# Mutating a minibinder against a Burkholderiaceae UspA domain-containing protein

The target was a UspA domain-containing protein from Burkholderiaceae.

Target sequence: MPDHYNLLVYYDGSPESRSALLRVSRLAYALSATVHVLSLVDLGWAIGSSLGNLSDVACLQIEGAVKQTLQEALDHLSESGTVARGYVAAGSVVDNMARYAGLLNADLLVLGHRNPRGMARWWGQPSNHAELVKRAAGRAVITVPLD

Starting minibinder: DEKNEKEIEKVAKFIVKIVMNPNAPPYIIKGALSAYLILLAKSENTEKLIDKLIKKLKKIKNKDQIERLIESAKKVKDTENGKKFLKKLLKAFN

Backbone model:
């Protein structure tokens, strides 16, 4: 049996994902764990999935911004002494978190959470946490709030 | 130049679409704005094109979406067109 833990965290540069990254770093230290950082390009239906309709210049800029954001997270973790690896994939947060959890044999799945403000709290959007728990296959799902 | 302006408008439509989506991550908004500004640098109609995009973006009502847009625009203000875009965006939303 491996005696170390694998933590999988979603990161997109948002304040809530940044909070999740900080919590994951502390957990990884306590568990002597490897952190796996997942970022997504071409989120499909979630953002209207239009990368295929854009020029190579536009697609490269978007992909570059995603990769740069991921690299900043990995640099931060490395500066804290955390063993970390990064992954870029396409599709939804939940689908990819579930898939990478299986591929990496992840012990913990970590998401940031931002409470909706004003009128947005009335729109009834399903949370990534609730959807991911359904597909976690018995893995712990940790939500790190930003409030 | 004519093909470039058509591409600028495609990217502008994409920006409006992703900013209107509450699930759009900030790095996608940043990347799309960066692409828009790079393409604008090759155009002679930058003022007109910026005004056209700002007019569409002014229709956003959700404060979280407005905040994400402004924060992403601040991160791409390195060029003269980026500074002009940010200035007009801030004026549009106070």

Every structure and binding effect described here was computed, not measured.

## Step 1: F14→L and N21→R

Together, these mutations were predicted to improve binding. In binder helix 1, F14 had rested against target L54 and I62, whereas the smaller leucine met L51 and L54. In the following loop, N21 had hydrogen-bonded to the backbone of target A46 and touched I47; arginine lay against target W45 instead.

Elsewhere, binder K10 and K17 gained hydrogen bonds to the target, while binder S34 lost its bond to target Q61. Leucine suits an aliphatic patch and arginine can lie favorably along an aromatic ring, so either mutation may have helped. This variant became the parent sequence.

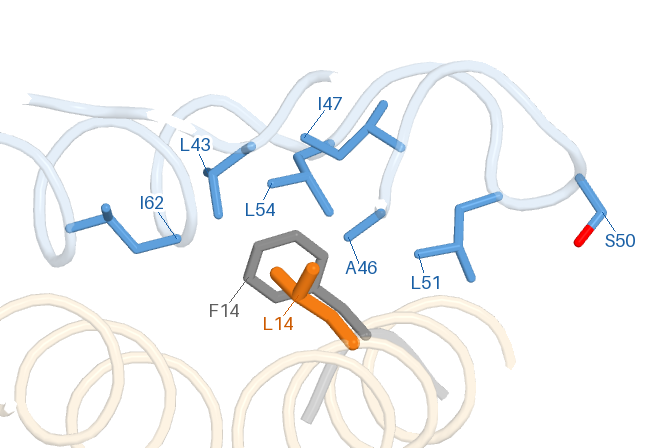
F14→L near target L51, L54 and I62, with the old side chain gray, the new one orange and target residues blue. In every panel, a dashed line is a polar contact in that particular model; the text counts only contacts that most of the models share.

## Step 2: Y27→A

Predicted affinity increased with Y27→A. The tyrosine, early in binder helix 2, had contacted target D12, S39, V66 and T69 and hydrogen-bonded to the L40 backbone. Alanine kept the V66 and T69 contacts and formed a backbone-to-backbone hydrogen bond with target D12. Binder S34 also regained its bond to target Q61.

Removing the ring may have let the two main chains settle together. The mutation was carried forward.

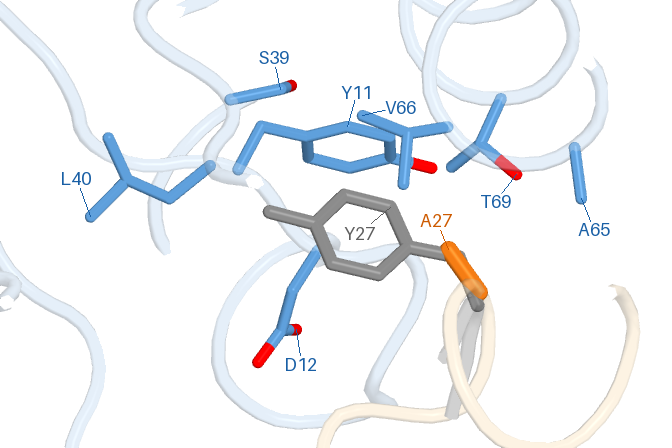
Y27→A among target D12, L40, V66 and T69.

## Step 3: I18→L

This helix 1 mutation left predicted affinity about the same. Isoleucine had touched target L43 and W45, while leucine reached only W45. Binder I28 gained contact with target I62, and binder K17 lost contact with target L51. These small hydrophobic shifts may have offset each other, and the parent sequence kept I18.

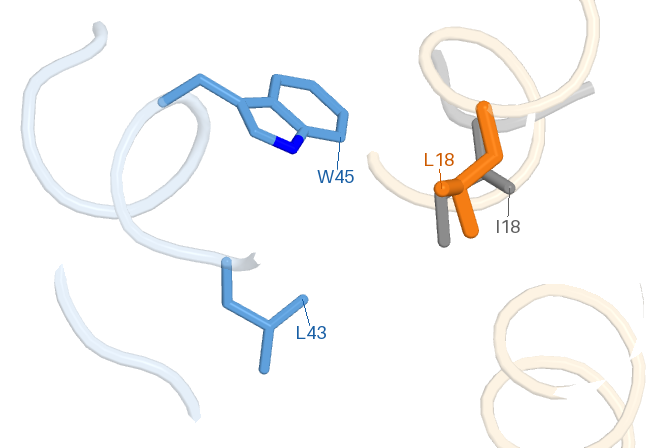
I18→L beside target L43 and W45.

## Step 4: R21→K and A32→V

The pair was predicted to impair binding. Lysine in the binder loop still lay against target W45, and valine in helix 2 made fuller contact with target I62, which alanine had only grazed. However, binder L39 lost contact with target V57.

Valine may have nudged the helix, or lysine may have matched the tryptophan less well than arginine's flat guanidinium group. Neither mutation was tested alone, and neither was kept.

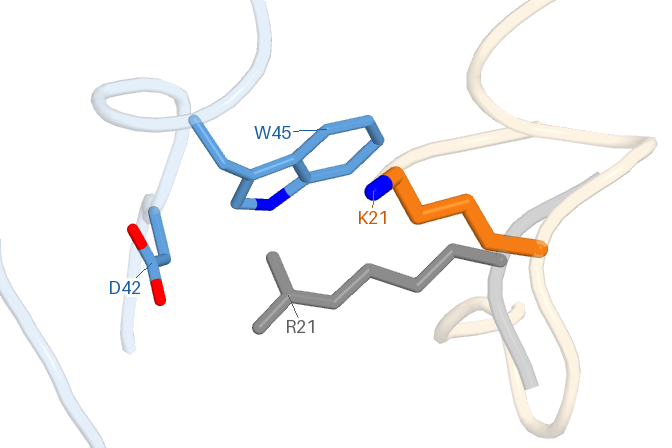
R21→K near target D42 and W45.

## Step 5: I18→Y and A32→R

Predicted affinity decreased sharply with these two mutations. In the parent sequence, I18 sat against target L43 and W45, and A32 lay just within reach of target I62. The variant could not be placed reliably on the target, so its contacts were unknown. A long, charged arginine beside a hydrophobic residue was a plausible cause, though tyrosine could also have crowded its site. Both were discarded.

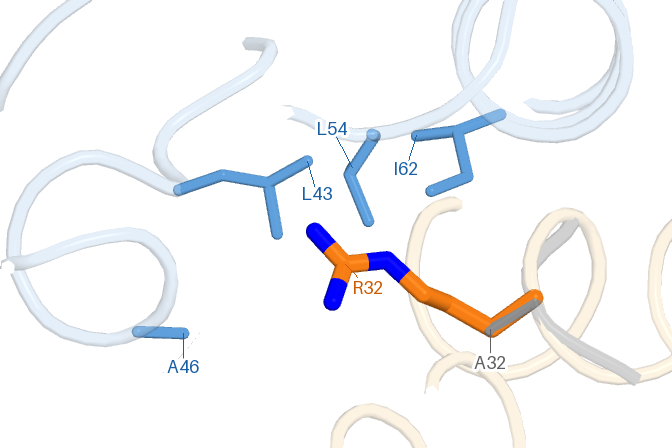
A32→R near target L43, L54 and I62, with the variant overlaid on the parent sequence's pose.

## Step 6: L14→M and K17→F

These helix 1 mutations were predicted to impair binding. M14 retained target L54 but exchanged L51 for I62. Binder K17 had hydrogen-bonded to target S50 and the A46 backbone while leaning on L51; phenylalanine merely brushed L51.

Giving up hydrogen bonds for so little packing could explain the decrease, although M14 may have contributed. The parent sequence stayed as it was.

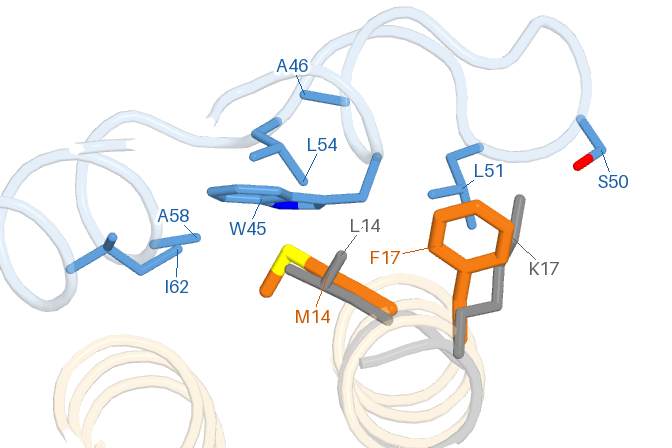
L14→M and K17→F with target A46, S50, L51, L54 and I62.

## Step 7: K10→F

K10→F made no appreciable difference to predicted binding. The helix 1 lysine had hydrogen-bonded to the backbone of target N53, whereas phenylalanine rested on target S50 and L54. Meanwhile, binder L14 lost its own contact with L54. The ring seemed to replace existing interactions without adding to them, and it was not adopted.

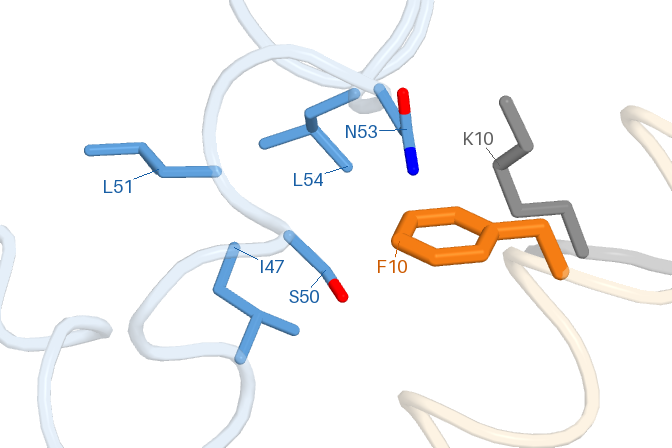
K10→F alongside target S50, N53 and L54.

## Step 8: N23→D and K30→E

With both acidic mutations in place, predicted affinity decreased. Binder loop residue N23 had made glancing contact with target E16 and R114, and aspartate found no lasting partner. In helix 2, K30 had hydrogen-bonded to target Q68, while glutamate only skimmed target A65 and T69.

The lost bond may have mattered, as might the added negative charge near target E16. Neither mutation was retained.

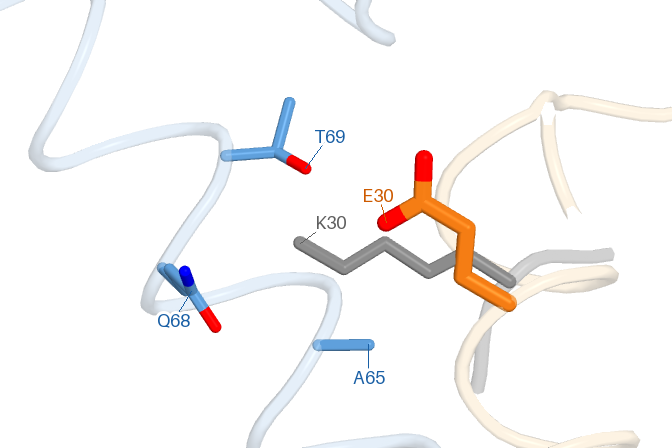
K30→E facing target A65, Q68 and T69.

## Step 9: A27→K and A35→M

This helix 2 pair was predicted to impair binding severely. A27 had supplied the backbone bond to target D12 and touched V66 and T69, and A35 had nestled against target A58 and Q61. No dependable bound arrangement emerged for the variant. Methionine may have been too large for its site, or lysine may have brought a charge into a partly buried spot. The parent sequence kept both alanines.

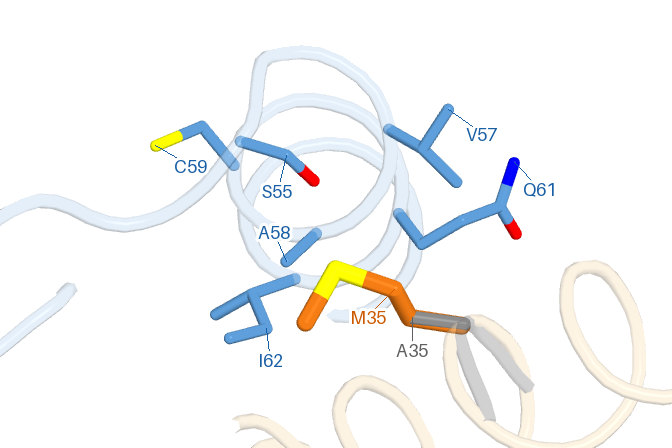
A35→M near target A58, Q61 and I62, with the variant superimposed on the parent sequence's pose.

## Step 10: A27→M

Predicted affinity held roughly steady with A27→M. Methionine preserved the backbone bond to target D12 and the V66 and T69 contacts, and added packing against target D12, S39 and L40.

Position 27 therefore had room for a flexible, uncharged side chain. Alanine and methionine shared the backbone bond that tyrosine lacked, suggesting that this bond mattered more than filling the space. Alanine stayed.

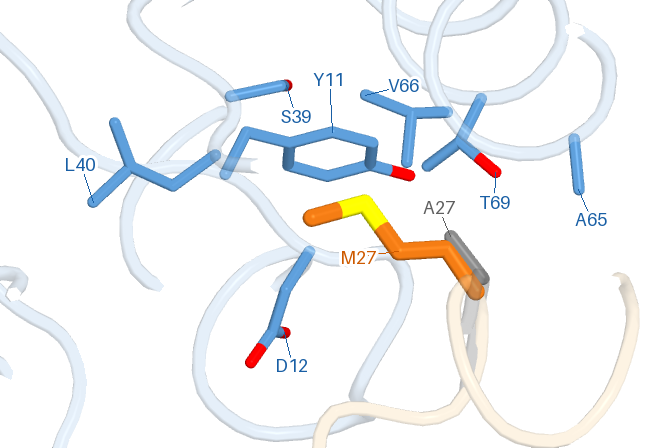
A27→M among target D12, S39, L40, V66 and T69.

## Step 11: I18→L and P26→Q

The combination was predicted to leave binding essentially unchanged. L18 did not hold isoleucine's contacts with target L43 and W45. At the start of helix 2, glutamine covered target D12, G13 and S14 as proline had, and its backbone hydrogen-bonded to D12.

Binder S34 lost its bond to target Q61, and binder D64 its salt bridge to target R114, so gains and losses may have balanced. Neither mutation was carried forward.

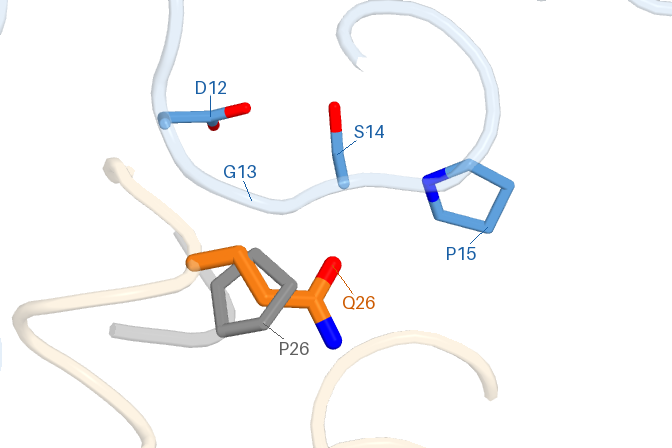
P26→Q against target D12, G13 and S14.

## Step 12: L14→I and R68→K

A large decrease in predicted affinity followed these mutations. I14 kept target L54 but touched I47 in place of L51. In binder helix 4, R68 had formed a salt bridge with target E16, whereas lysine scarcely reached target S14 and E16. Also lost were the salt bridge from binder E67 to target R114 and the backbone bond from binder A27 to target D12.

Chemically conservative mutations thus appeared to disturb several parts of the interface, though their separate effects were unknown. Both were dropped.

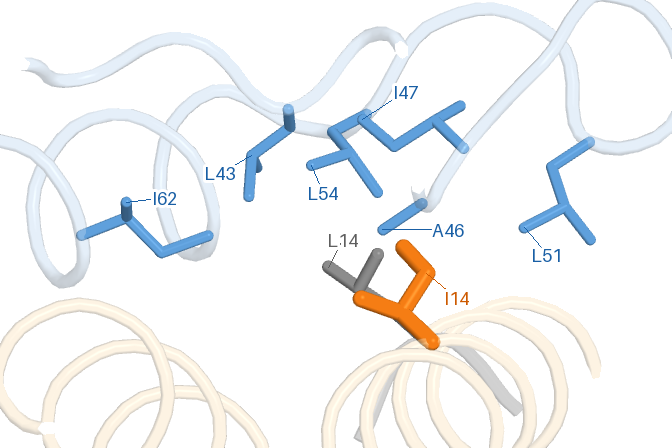
L14→I near target I47, L51 and L54.

## Step 13: A32→E and A35→L

These helix 2 mutations were predicted to impair binding greatly. The alanines had faced target A58, Q61 and I62, and the variant gave no trustworthy model of the complex. As in steps 5 and 9, added bulk or charge may have kept the binder and target helices apart, but none of these steps isolated either position. The parent sequence was unchanged.

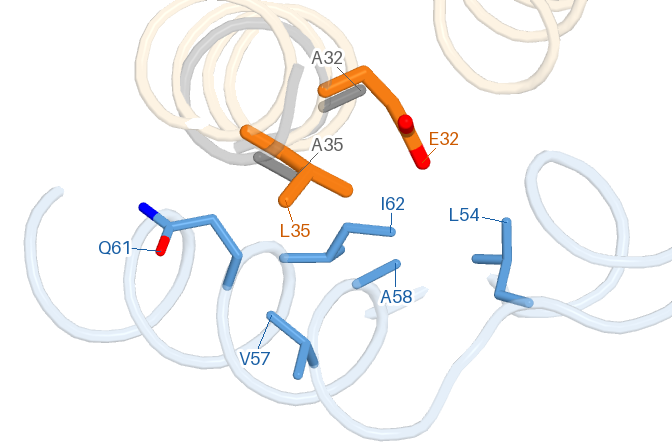
A32→E and A35→L opposite target A58, Q61 and I62.

## Step 14: P26→H

Predicted affinity decreased with P26→H. Histidine maintained proline's contacts with target D12, G13 and S14 and added a backbone hydrogen bond to D12, so the contacts did not explain the result. Losing proline's rigidity seemed an incomplete explanation too, since glutamine had been tolerated alongside I18→L. Proline was retained.

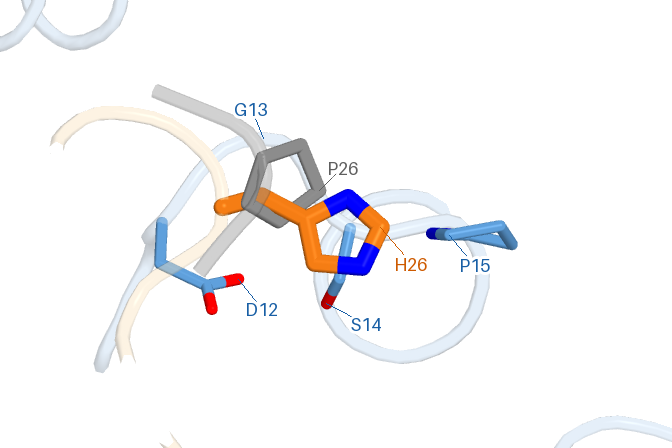
P26→H next to target D12, G13 and S14.

## Step 15: K17→M and K75→E

Replacing these two lysines was predicted to improve binding. In helix 1, M17 gave up lysine's hydrogen bonds to target A46 and S50 and its L51 contact, settling against target W45 and A46. In helix 4, K75 had sat near the similarly charged target R18, while glutamate had no persistent target contact.

Hydrophobic packing on the tryptophan, relief of charge repulsion, or both could account for the gain. Both mutations were kept.

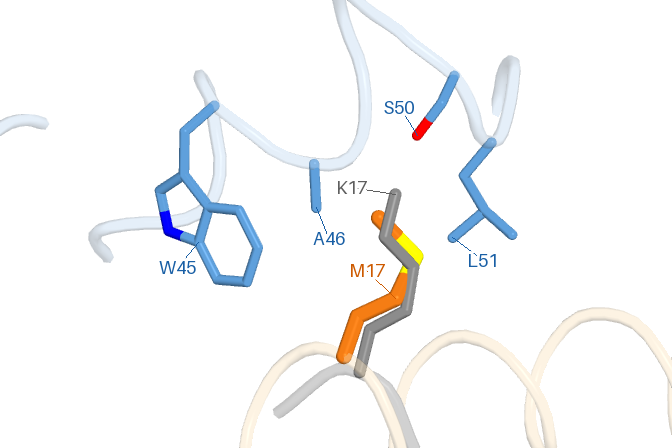
K17→M with target W45, A46, S50 and L51.

## The resulting design

The step 15 variant was the best overall. It carried F14→L, K17→M, N21→R, Y27→A and K75→E, had a confidently modelled interface, and was predicted to bind far better than the starting minibinder.

Final sequence: DEKNEKEIEKVAKLIVMIVMRPNAPPAIIKGALSAYLILLAKSENTEKLIDKLIKKLKKIKNKDQIERLIESAKEVKDTENGKKFLKKLLKAFN

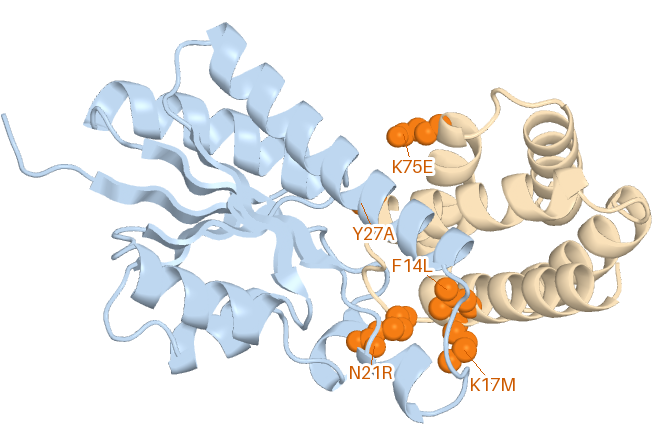
The whole final complex, with the target pale blue, the binder pale orange and side chains that differ from the start as orange spheres.

## What this target wanted from a binder

The predictions favored aliphatic side chains along helix 1: L14 against target L51 and L54, and M17 and I18 around target W45, joined by loop residue R21. Binder E7 and K10 added hydrogen bonds to target S55 and N53, although phenylalanine was tolerated at position 10.

In helix 2, they favored proline at 26 against the target's D12–S14 loop, and alanine or methionine at 27, both of which allowed the backbone bond to target D12. Small alanines at 32 and 35 faced the target helix, with binder I38 and L39 extending the contact to target Q61 and V57.

In helix 4, the favored design offered complementary charges: D64 and E67 toward target R114, D64 also toward target R117, and R68 toward target E16. It also lacked the positive charge near target R18.

The predictions argued directly against histidine at 26 and tyrosine at 27. With less certainty, because the evidence came from paired mutations, they disfavored larger or charged residues at 32 and 35, and changes that broke the helix 4 salt bridges or binder K30's hydrogen bond to target Q68.